The target was a 243-residue NRDE family protein from Bacteroidota. Its site combined a largely nonpolar patch, formed by L148, W189, M197, L199 and V200 together with R196, and two more polar regions. One included E21, N22, R25 and T47, and the other was a loop bearing K71, K73, H74 and P76.

Correction of position labels aside, two chains defined the problem.

Target sequence: MCTVTYIPQNNGFLLTSNRDENAARSPQNLSRIQQNGATLLFPRDTTAGGTWIAVSDTEKMVCLLNGAFVKHKHRPPYKRSRGIMVLDFFKFPKAENFFDEYDFEGMEPFTTVLFDRGNLFEFRWDEKNKHIRQLDPNQKYIWSSCTLYPPDIQAKRKAWFDQWIQNTADFSRETVLDFHQNGGEKDAWNGFVMNRMGLVQTVSITSIQKTAAGFDMKYLDLIRKETKQGALTFAPTPAPGAP

Starting minibinder, 67 residues: NFKRLVVFLFDKYGNLIDSEEFKIPQEATPSDAEIRQYFKENTEVERIVAVILDGDKSQIKTYYRKN

Every structure described here, and every gain, loss or lack of change in binding, was estimated by computation rather than measured.

In the starting model, the binder's strands laid V6, F8, F10, V49, V51, L53 and I60 against the nonpolar patch. Binder residues 13 to 19 ran along the polar regions, and binder E41, N42 and E44 met the target's K73, H74 and P76. Each variant was compared with the baseline, meaning the best design up to that point.

The substitution E44R was predicted to diminish binding. In its binder loop, E44 had formed a hydrogen bond with target H74 and rested against P76. With arginine, no reliable model of the complex emerged. A long, positive side chain may have been poorly suited to a target loop that already carried two lysines.

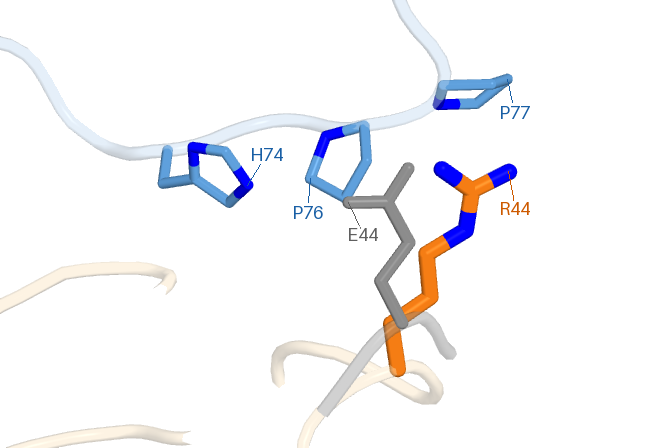
E44R is shown near target H74, P76 and P77, with the old side chain in gray, the new one in orange and target residues in blue. Throughout, dashed lines are the polar contacts of just the one model drawn; some don't hold up in repeat predictions, and the text doesn't count them.

S58M, in the fourth strand, also lowered predicted binding. The serine had only grazed target M197, and the methionine variant could not be placed on the target with confidence. The larger side chain may have been hard to accommodate, but the contacts did not establish a cause.

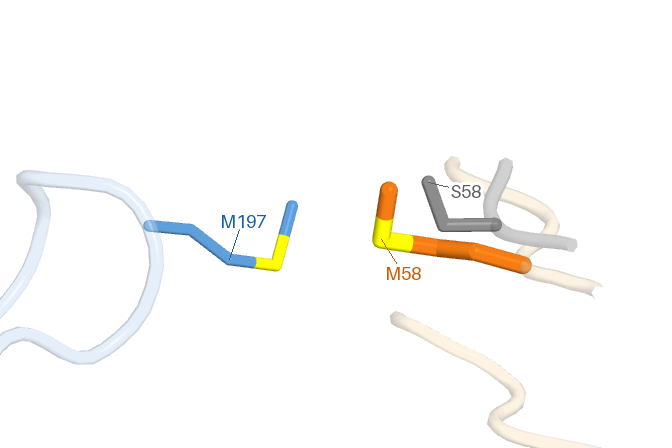
S58M is shown beside target M197.

E20D left predicted binding about the same. In the second strand, glutamate had made marginal contact with target K71 and K73, whereas the shorter aspartate formed a salt bridge with K71. Elsewhere, the backbone hydrogen bond from binder Y13 to target R25 disappeared, perhaps offsetting the gain.

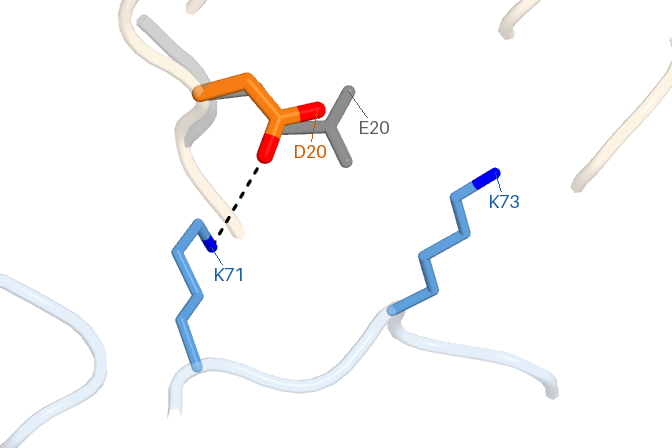
E20D is shown with target K71 and K73.

The loop substitution Y13N was neutral in the prediction. Asparagine kept the backbone hydrogen bond to target R25 but gave up the ring's contact with T47, and binder L16 lost its backbone bond to target E21. Neither interaction appeared decisive here.

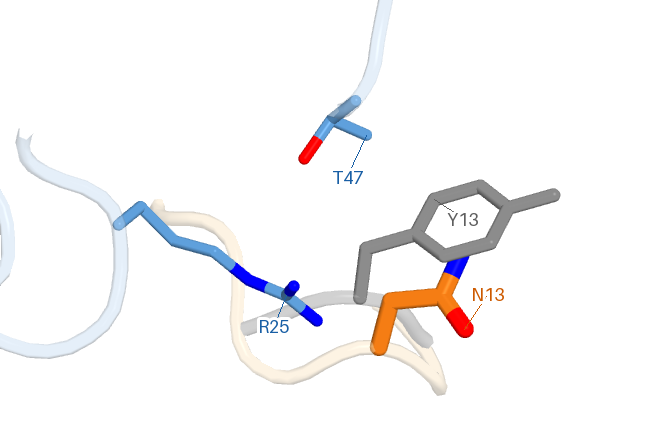
Y13N is shown with target R25 and T47.

F8Y+L16K was predicted to diminish binding greatly. Binder F8, in the first strand, had nestled among target W189, R196, L199 and V200, while loop residue L16 had touched V200 and bonded through its backbone to target E21. The variant gave no dependable bound structure. Burying a hydroxyl group or a charge against nonpolar side chains is costly, which could explain the loss, although the two effects were not separated. The starting design remained the baseline.

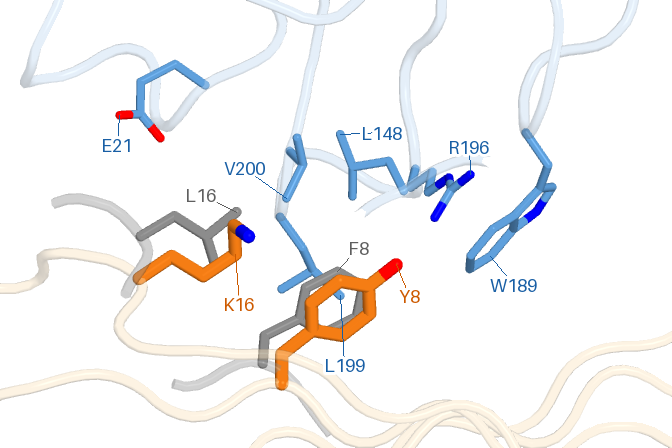
F8Y+L16K is shown among target E21, L148, W189, R196, L199 and V200.

L16F was predicted to boost binding greatly. Phenylalanine preserved the backbone hydrogen bond to target E21 and the contact with V200, and it also reached L148. Nearby, binder G14 gained a backbone hydrogen bond to target N22. The larger ring probably covered the nonpolar surface more fully and helped seat the loop. This variant became the baseline.

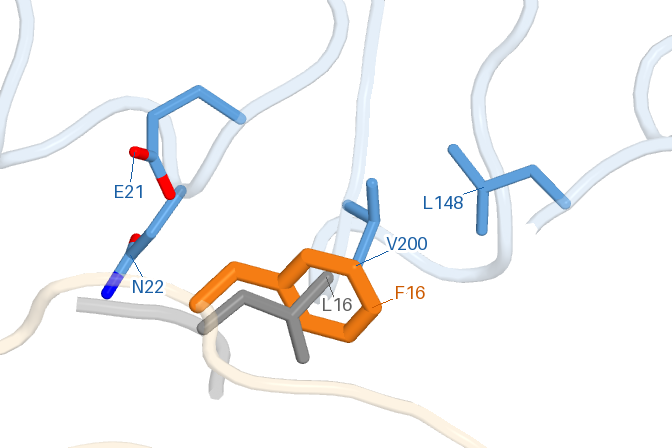
L16F is shown with target E21, N22, L148 and V200.

Adding N15G boosted predicted binding further. In the baseline, this loop asparagine had only brushed target E21, R25 and T47, and glycine stayed in faint contact with the first two. The contacts therefore did not explain the gain. Glycine readily adopts backbone angles that strain most residues, so it may have relaxed the turn beside binder F16. The baseline now carried N15G+L16F.

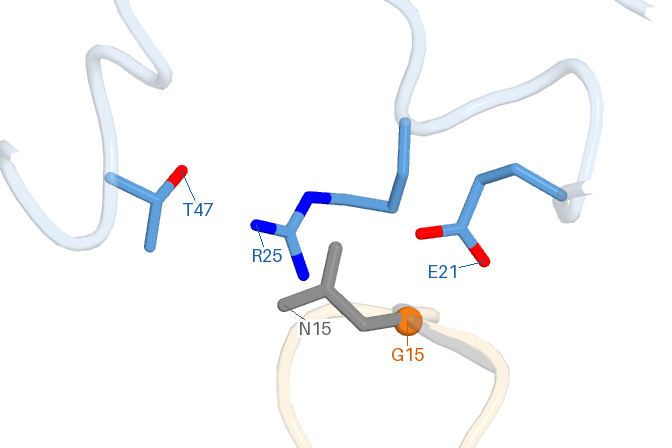
N15G is shown near target E21, R25 and T47.

With N42Q, predicted binding was essentially unchanged. Both amides donated a hydrogen bond from this binder loop to the backbone of target H74 and lay against P76. The longer glutamine also leaned on H74, to no evident advantage, and it was not retained.

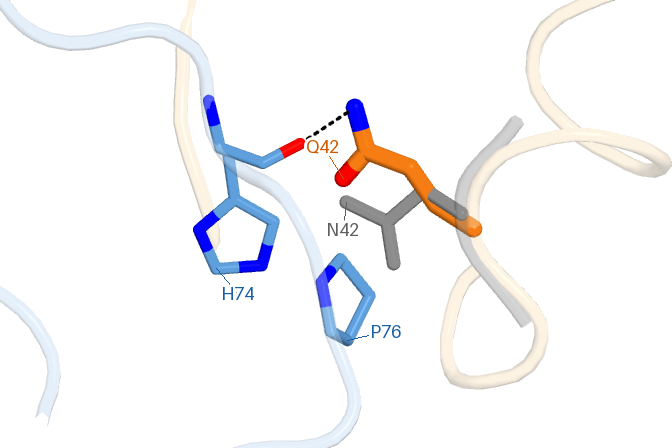
N42Q is shown beside target H74 and P76.

A large drop in predicted binding followed G15E+F16M. The new glutamate formed a salt bridge with target R25, but it also approached the negative charges of target E21 and D45. Methionine still touched V200 but lost the L148 contact and the backbone bond to target E21. Binder G14, E21 and N42 lost their hydrogen bonds to target N22, W189 and H74, respectively, although binder D18 gained one to the H74 backbone. Charge repulsion, loss of the glycine and removal of the ring could each have contributed.

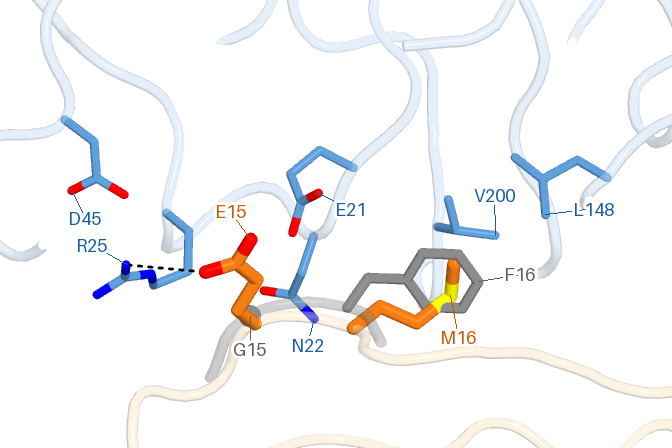
G15E+F16M is shown with target E21, N22, R25, D45, L148 and V200.

Y13D had no clear effect on predicted binding and was set aside. Aspartate rested against target T47, as tyrosine had, suggesting that this contact did not require an aromatic ring.

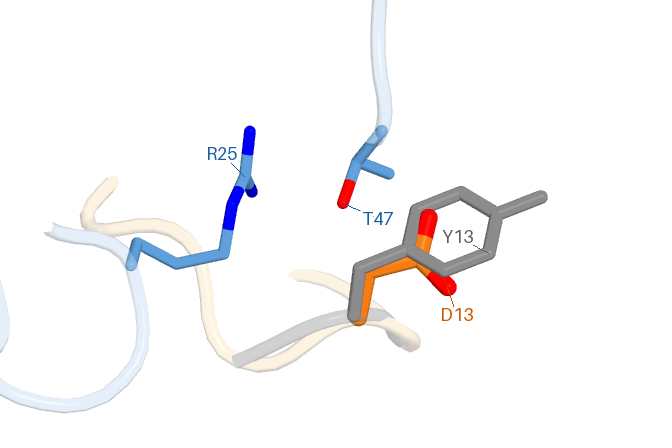
Y13D is shown near target R25 and T47.

Predicted binding also held steady with L53M, in the third strand. Leucine had contacted both target W189 and M197, while methionine kept only W189. A flexible nonpolar side chain seemed an adequate replacement, but the baseline kept leucine.

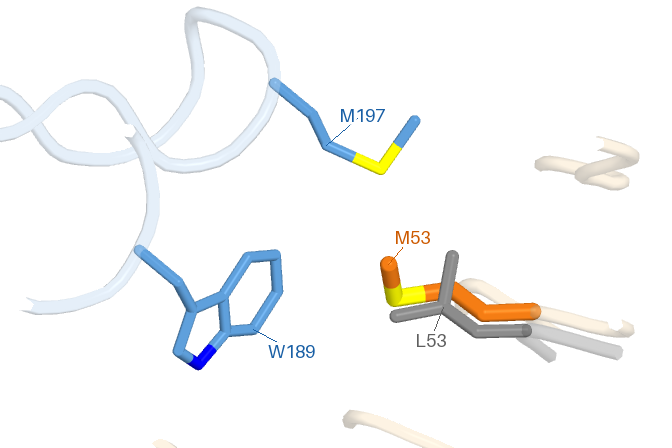
L53M is shown with target W189 and M197.

R4I+F16G sharply diminished predicted binding. Binder R4, in the first strand, had scarcely reached target W189, and isoleucine made no persistent contact. Glycine at position 16 lost the packing against target L148 and V200 and the backbone bond to E21, leaving only glancing contact with E21 and N22. The missing ring was the likelier cause, although neither substitution was tested alone.

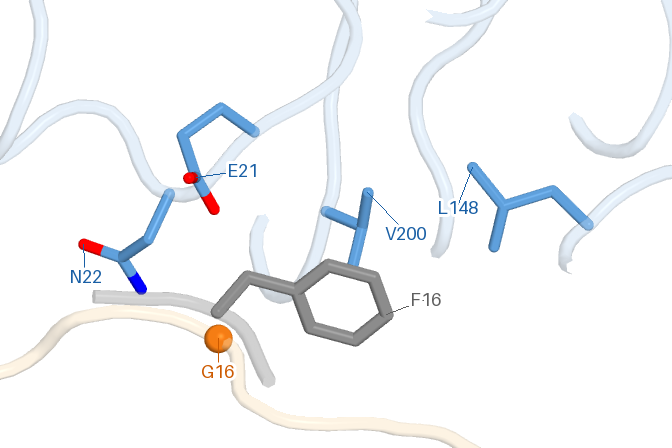
F16G is shown with target E21, N22, L148 and V200.

Y13N, this time made on the N15G+L16F baseline, again left predicted binding about level. Here asparagine maintained the tyrosine's contact with target T47, consistent with a tolerant loop position.

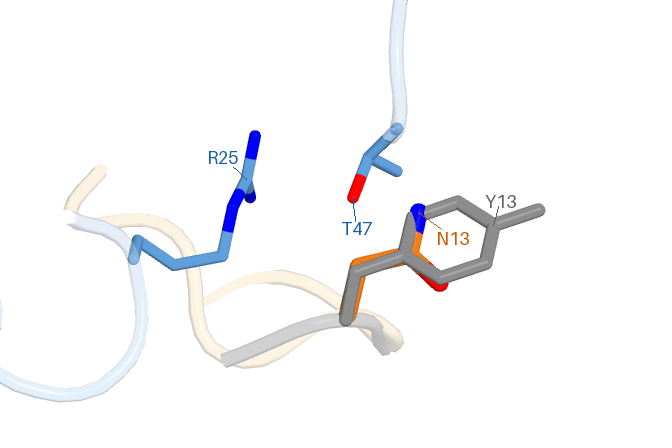
Y13N is shown beside target R25 and T47.

Y13T+E41W produced no appreciable change in predicted binding. Threonine kept the contact with target T47 and added both packing and a hydrogen bond with R25. In the binder's helix, E41 had lightly touched target K73, whereas tryptophan found no lasting partner. The hydrogen bonds from binder E21 to target W189 and from binder N42 to target H74 were lost, so gains and losses may have balanced.

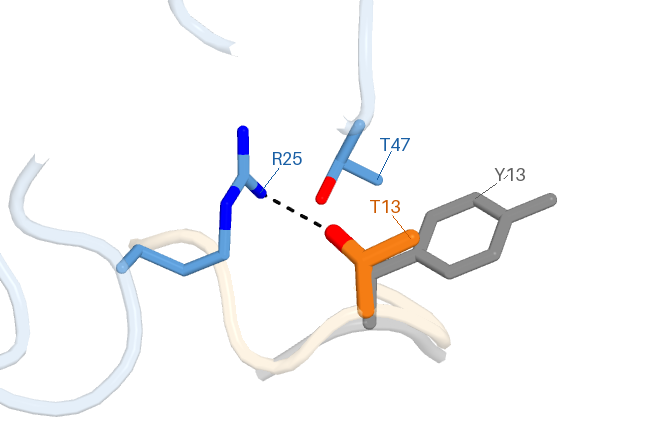
Y13T is shown with target R25 and T47.

D11I was predicted to diminish binding severely. In the baseline, this loop aspartate formed a salt bridge with target R25, while isoleucine merely skimmed T47. Binder Y13 also lost its contact with T47, and binder G14 and E21 lost their hydrogen bonds to target N22 and W189. These wider changes suggested that the aspartate helped organize the loop as well as pairing with a charge.

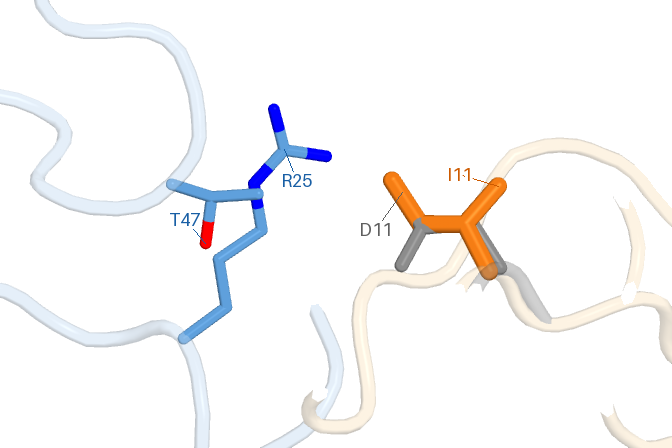
D11I is shown near target R25 and T47.

E21F, in the binder's second strand, made little difference to predicted binding. Glutamate had accepted a hydrogen bond from target W189, and phenylalanine lay against that residue instead. Tryptophan offers both an NH donor and a broad nonpolar face, so one interaction may have substituted for the other. The baseline was unchanged.

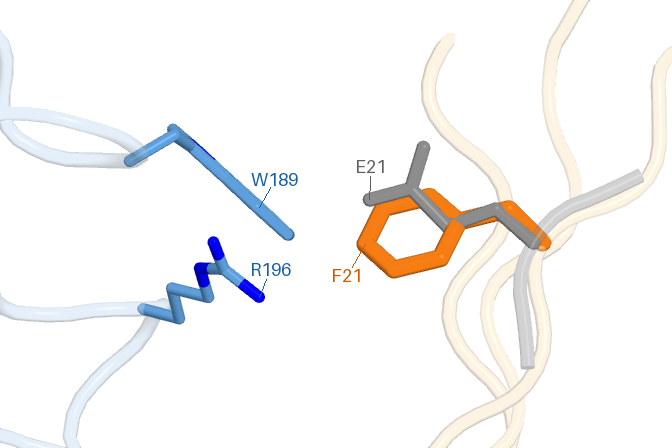
E21F is shown with target W189 and R196.

Y13D+N42D was predicted to boost binding. Binder D13 kept the contact with target T47. At position 42, aspartate replaced the hydrogen bond to the backbone of target H74 with one to its side chain, and it lay against both H74 and P76. Binder E44, in turn, exchanged its hydrogen bond to H74 for a packing contact. Because Y13D alone had been neutral on the same baseline, the gain pointed to N42D, either by itself or in combination. An added negative charge plausibly suited this lysine- and histidine-rich target loop. Both substitutions were retained.

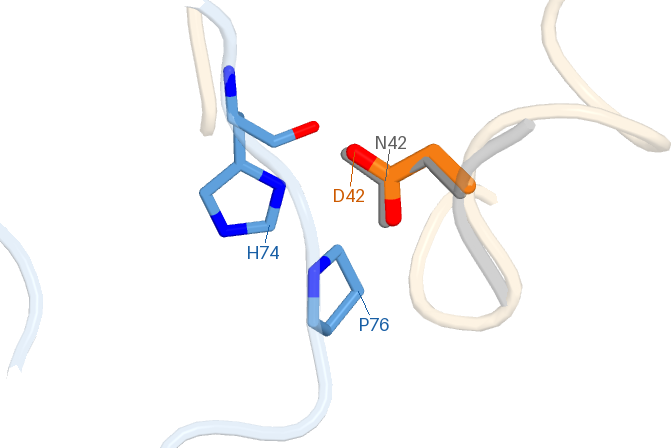
N42D is shown beside target H74 and P76.

The best design overall thus carried Y13D+N15G+L16F+N42D. Its interface was modelled with confidence, and its predicted binding was far better than that of the starting design.

Final sequence: NFKRLVVFLFDKDGGFIDSEEFKIPQEATPSDAEIRQYFKEDTEVERIVAVILDGDKSQIKTYYRKN

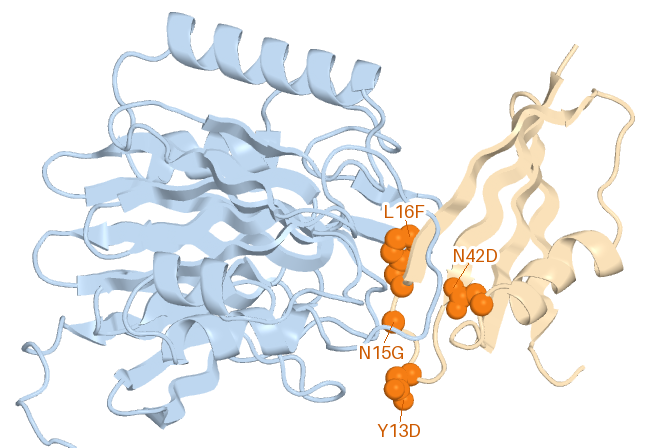
The final complex is shown with the target in pale blue, the binder in pale orange and the side chains that differ from the start as orange spheres.

Against this target, the predictions favored a nonpolar center with acidic residues around it. Binder F8 and F16 lay at that center, and phenylalanine was the best residue tried at position 16, where it spanned target L148 and V200. Binder V6, F10, V49, V51, L53 and I60 completed the nonpolar face, although only L53 was varied. Glycine was favored at position 15, between the backbone hydrogen bonds to target N22 and E21. Around the edge, the preferred design placed D11 against target R25, and D42 and E44 against target H74 and P76. Binder positions 13, 20, 21, 41 and 53 tolerated the replacements tried.

The predictions argued against replacing D11 with a nonpolar residue, reversing the charge at position 44 or placing methionine at position 58. On the less direct evidence of paired substitutions, they also disfavored polar groups at positions 8 and 16, glutamate at position 15 and removal of the F16 ring.